Client: What is the target?

Consultant: A DUF6960 family protein from Saezia sanguinis, possibly just one domain of it.

Client: And the site?

Consultant: A group of strands and neighbouring loops, mixing hydrophobic and basic side chains. All structures and binding outcomes here are predicted rather than measured.

Client: The target sequence is: MSEFSKNAFGTCVWNPAQGLELVHSESQATFPQFSVRIFRWIHADAEWLTLQYGDDVYKVKPQIFKAVPAPKFVLGEKVFVQRKKQAGNIVFMGWHFKHKHLVFLIAFDEKNHLVYILRVN

The starting minibinder, our first baseline, is: MTDVELLQLVLRALREGEEGVARLPFEVLQLFLRIVENPSPAANRELGEYDRQFQRIFDVIVDAFERRGFGSSDV

Modelled complex:
Amino acid sequence: MSEFSKNAFGTCVWNPAQGLELVHSESQATFPQFSVRIFRWIHADAEWLTLQYGDDVYKVKPQIFKAVPAPKFVLGEKVFVQRKKQAGNIVFMGWHFKHKHLVFLIAFDEKNHLVYILRVN
Amino acid sequence: MTDVELLQLVLRALREGEEGVARLPFEVLQLFLRIVENPSPAANRELGEYDRQFQRIFDVIVDAFERRGFGSSDV
């Protein structure tokens, strides 16, 4: 089991025009294009990084993985939002490319579909 | 409205500048973020047809949510 490291999380911005070979053929149909998601690096071999986002797993070339600071929260985590005095769950973890910080979406209720945005520097 | 149609609406608004997206009804922006959270295969393909505009749209929407009291920073 590998320990979490400062480089265990990152972005992978890709679309097919950059090169189909940059994403494993098994992942190409489902890999999110131009993604702002922060993926967790869970495995590597000589050619491929294996990435995780929630229940989804992908394989990509190392050169498209760009490390970001380790997130303070994880997907699915229950958090209390002080400004709204309400608990919610982390449903999305992404990167704000202009300001270079983590962004979390917090859903207060599945039926309401209302989300709150938390930036983390 | 399908998630592809919503995505196209937001992208069209962006062509009028960042203020175009900021003027969209808050309900539209909320629905757009639900697509970002879990896009259909069709929406994922549509995102792939747009260069880096999606990242810029995301940035604009994050700022709009903060201005409406649905966002904060952890300092």

I'm thinking about L to D at position 31 of the binder. Worth it?

Consultant: Probably not; binding is predicted to fall. Neither residue has a steady target contact, but nearby binder Q30 loses target L114 and V115, despite gains around binder D59. Aspartate may unsettle this helix.

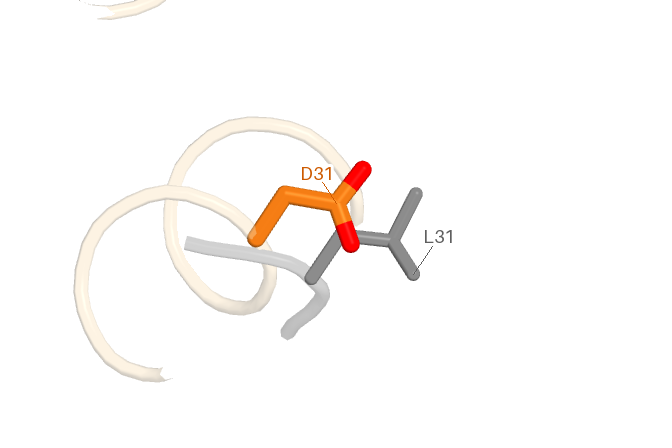
L to D at position 31, with no target residue close enough to draw; close-ups show old side chains gray, new ones orange and target residues blue. Each close-up shows one of several predicted models, with close polar atoms joined by dashes; a bond that most other predictions lack is treated as absent in the text.

Client: Does E to K at position 66 favour binding or disfavour it?

Consultant: It strongly disfavours it in the prediction, leaving no reliable pose. Binder E66 forms a salt bridge with target R119, and lysine probably brings repulsion instead.

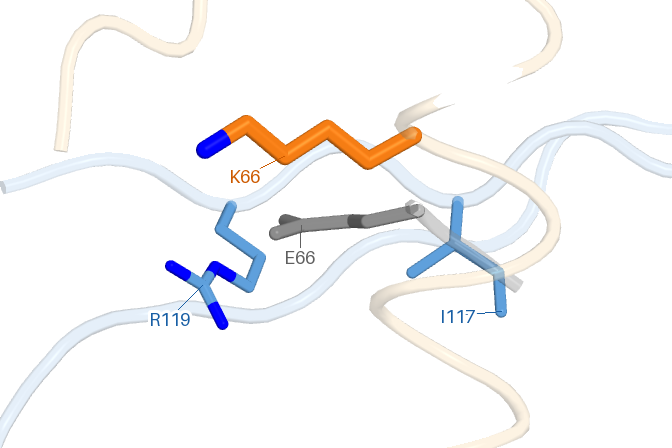
E to K at position 66, with target I117 and R119.

Client: Assess whether E to V at position 66 damages binding.

Consultant: It doesn't; predicted binding improves, and this becomes the baseline. Valine gives up the salt bridge but still rests against target R119, so that charge pair appears dispensable. Binder F26 and E37 also reach target L114 and H113, respectively, while a few other contacts fade.

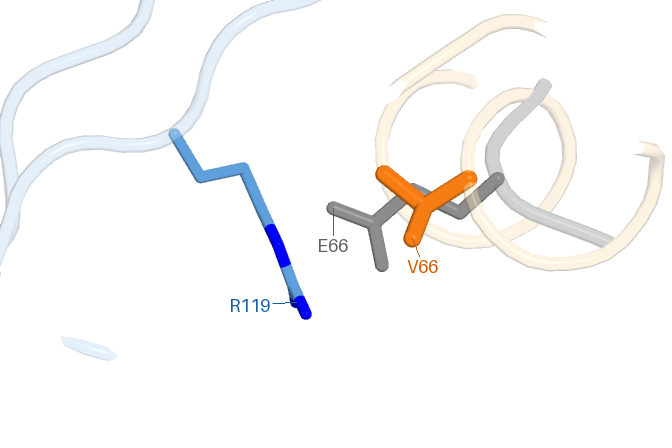
E to V at position 66, with target R119.

Client: Would you expect G to Y at position 48 to loosen the binder's hold?

Consultant: Yes, considerably, in the model. Binder G48 hydrogen-bonds through its backbone to target N15. Tyrosine trades that for contacts with target W14, P16, F31 and Q33, and binder E37 loses target H113. The ring may crowd a close approach.

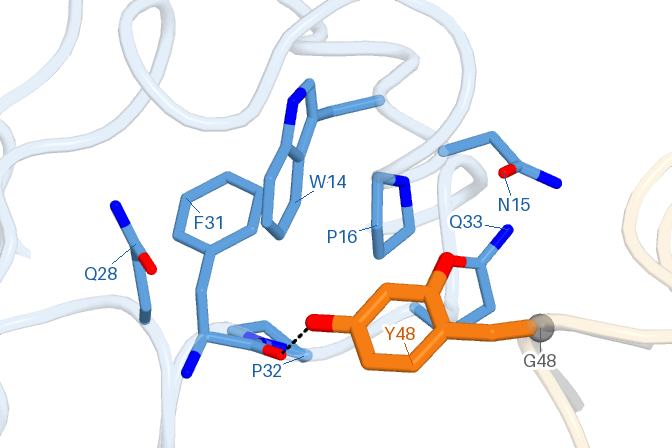
G to Y at position 48, with target W14, N15, P16, F31 and Q33.

Client: Is F to E at position 70 worth it?

Consultant: Probably, yes. A gain is predicted, and we carry it forward. In this binder loop, phenylalanine touches target L114 and makes a backbone hydrogen bond with I117. Glutamate instead forms a salt bridge with target K84, which seems to suit this basic edge better.

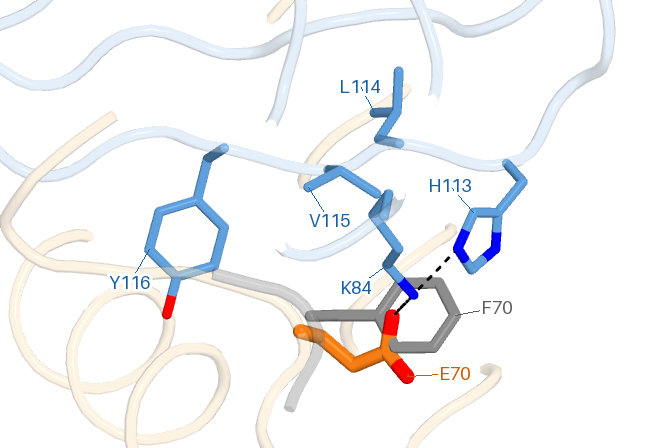
F to E at position 70, with target K84 and L114.

Client: Does E to Y at position 37 help or hinder binding?

Consultant: It is predicted to hinder it greatly. This helix position keeps its backbone bond to the target's R37, but its side chain moves from target V91 to F92 and L105. Binder N44 also stops packing against target Q33. Perhaps the rigid ring fits poorly, despite its hydrophobic neighbours.

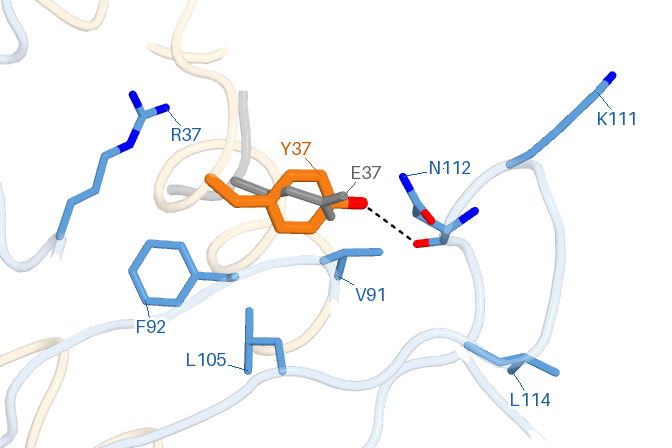
E to Y at position 37, with target R37, V91, F92 and L105.

Client: Assess whether G to S at position 71 damages binding.

Consultant: It does; modelled binding suffers badly. In the binder's strand, serine keeps glycine's backbone bond to target R83 and adds contacts with Y116 and I117, though binder N44 loses packing against target Q33. The contacts hardly explain such a drop; glycine's backbone freedom may matter.

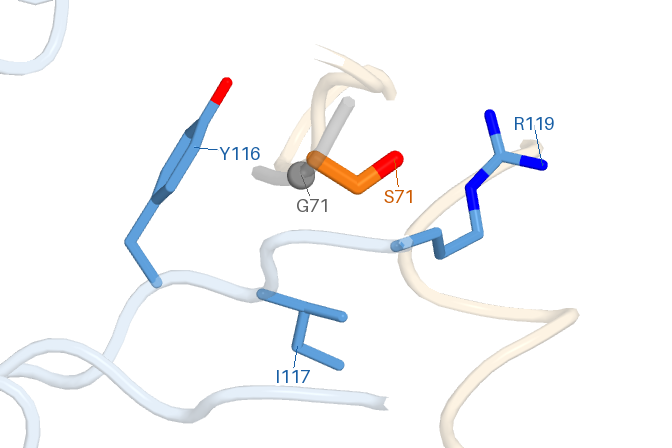
G to S at position 71, with target Y116, I117 and R119.

Client: Would you expect F to G at position 58 to loosen the hold?

Consultant: Yes, drastically: no convincing complex is predicted. Binder F58 sits against target F34, V36, F92 and V103. Glycine presumably leaves that hydrophobic patch unfilled and weakens the helix too.

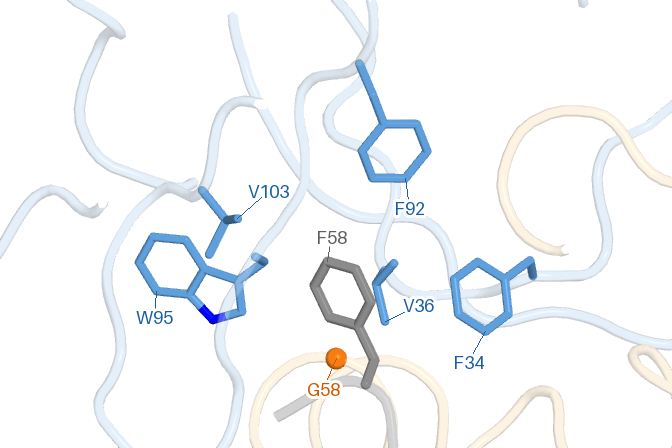
F to G at position 58, overlaid on the earlier pose, with target F34, V36, F92 and V103.

Client: What about V to F at position 66? Worth it?

Consultant: Probably not; predicted binding falls steeply, with no dependable pose. Binder V66 has no steady target contact in this baseline, so the likely problem is added bulk. Both glutamate and valine are accommodated, which suggests that size and charge count for more than hydrophobicity.

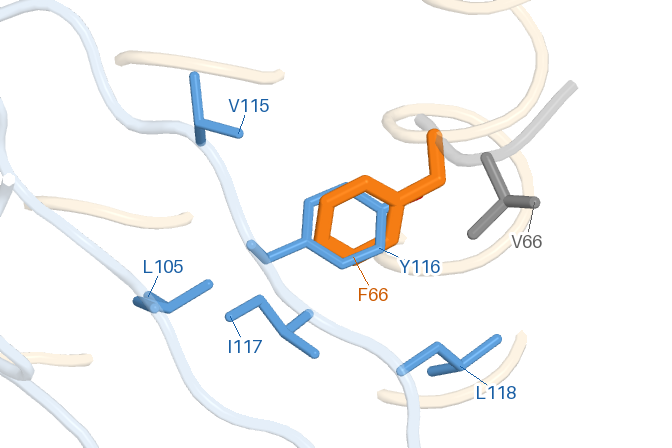
V to F at position 66, overlaid on the earlier pose, with target L105, V115 and I117.

Client: Does D to S at position 59 favour binding or disfavour it?

Consultant: It heavily disfavours it, by prediction. From its helix, binder D59 hydrogen-bonds to target H96 and the backbone of F97 and K98. Serine retains only the bond from its own backbone to H96, probably because a short hydroxyl cannot replace the carboxylate's network.

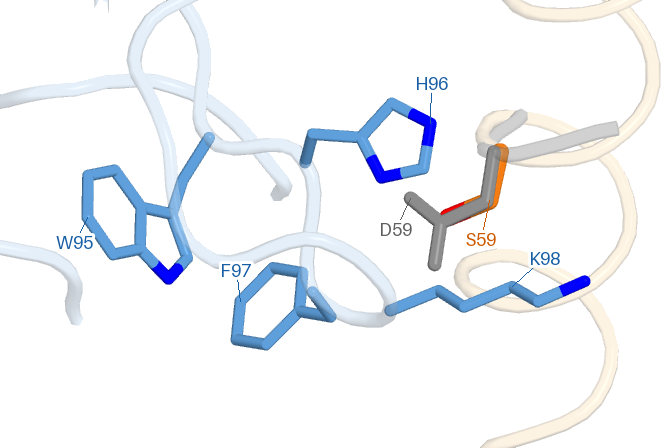
D to S at position 59, with target H96, F97 and K98.

Client: Assess whether E to T at position 70 damages binding.

Consultant: It does, severely, and the prediction settles on no trustworthy pose. Threonine cannot make binder E70's salt bridge to target K84. Since phenylalanine supports a pose without that bridge, threonine probably fails to supply either the charge or the packing.

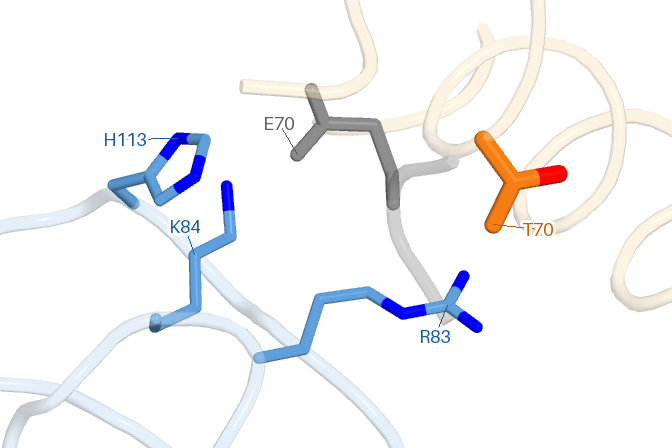
E to T at position 70, overlaid on the earlier pose, with target R83, K84 and H113.

Client: Would you expect D to E at position 59 to loosen the hold?

Consultant: Yes, a large loss is computed. Glutamate still reaches the backbone of target F97 and K98 and lies against H96, but aspartate's hydrogen bonds to H96 disappear. Taken with serine, this suggests the loop needs both the carboxylate and the right length.

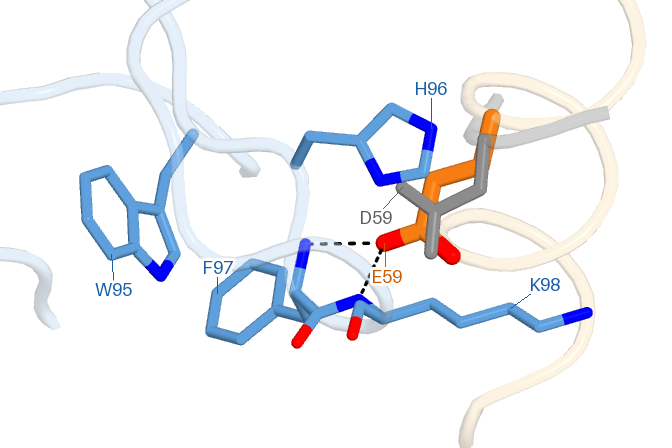
D to E at position 59, with target H96, F97 and K98.

Client: I'm considering E to R at position 37. Worth it?

Consultant: Probably, yes. Binding is predicted to rise, making this the baseline. Arginine keeps the backbone bond to target R37 and the V91 contact, while adding F92 and L105. Tyrosine reaches those two but loses V91, so a flexible chain spanning all three may be the advantage. Binder D74 also gains target K72, L118 and R119.

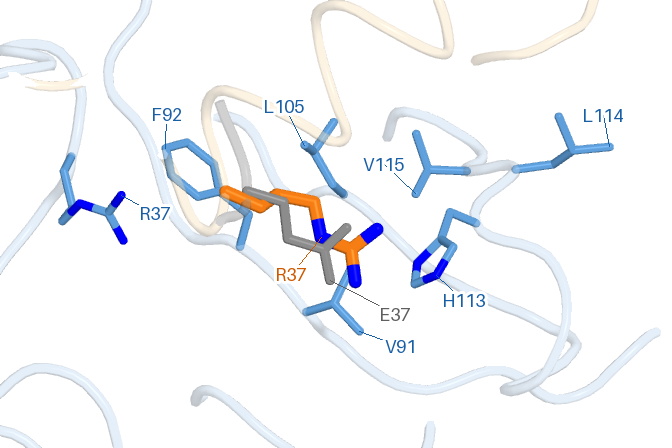
E to R at position 37, with target R37, V91, F92 and L105.

Client: Does V to A at position 62 favour binding or disfavour it?

Consultant: Neither, it seems from the prediction, so valine stays. Alanine loses target H96 and V103 but keeps I117 and R119. This helix position apparently tolerates a smaller side chain.

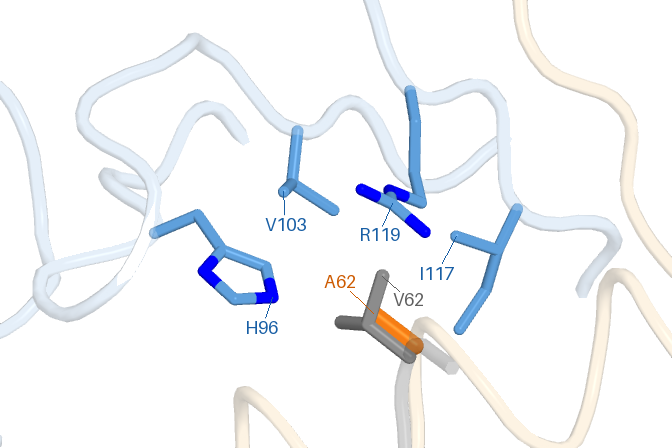
V to A at position 62, with target H96, V103, I117 and R119.

Client: Assess whether S to E at position 72 damages binding.

Consultant: It doesn't; predicted binding is about level, and the baseline stands. Glutamate preserves serine's contacts with target Y116 and backbone bonds with I117 and R119, and also touches R83 and L118. The strand pairing probably matters more than the side chain.

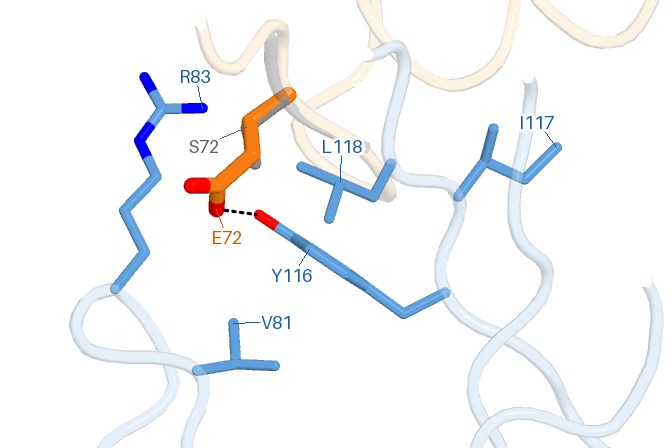
S to E at position 72, with target R83, Y116, I117 and L118.

Client: Would you expect D to P at position 63 to loosen the hold?

Consultant: Yes, sharply; no credible pose is predicted. Binder D63 hydrogen-bonds to target H96 and forms a salt bridge with R119. Proline removes both and probably distorts the helix, and we cannot separate those effects.

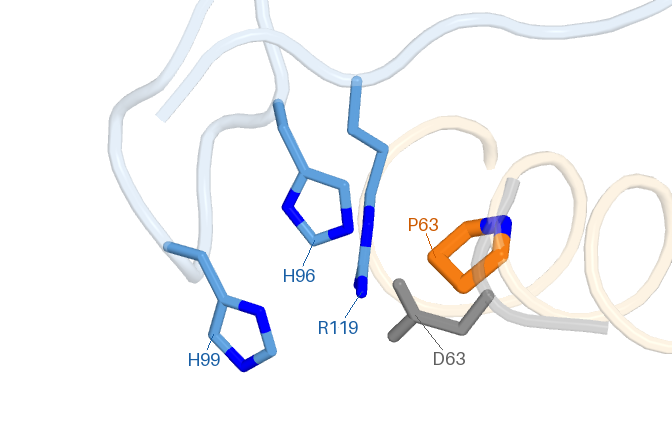
D to P at position 63, overlaid on the earlier pose, with target H96, H99 and R119.

Client: Which candidate is best overall?

Consultant: The one combining three mutations: E to V at position 66, F to E at position 70 and E to R at position 37. It is predicted to bind far better than the start, with a confidently modelled interface.

Its sequence is: MTDVELLQLVLRALREGEEGVARLPFEVLQLFLRIVRNPSPAANRELGEYDRQFQRIFDVIVDAFVRRGEGSSDV

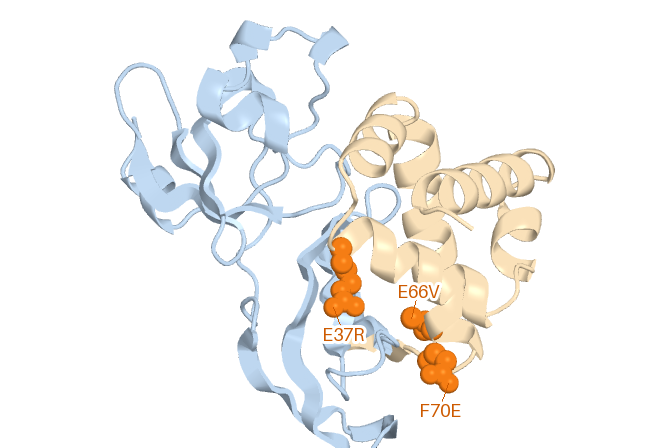
The final complex, with the target pale blue, the binder pale orange and side chains that differ from the start as orange spheres.

Client: So what does this target want from a binder?

Consultant: The predictions favour an aromatic anchor at binder position 58, against target F34, V36, F92 and V103, and arginine at 37, across target V91, F92 and L105. They also favour well-placed acids: binder D59 at target H96 to K98, D63 beside target H96 and R119, and E70 at target K84. The binder's strand should pair with target I117 and R119.

Keep glycine at binder positions 48 and 71, leucine at 31 and a compact residue such as valine at 66. Positions 62 and 72 look more forgiving. Avoid lysine or phenylalanine at 66, tyrosine at 37, threonine at 70, proline at 63, and even a longer acid at 59.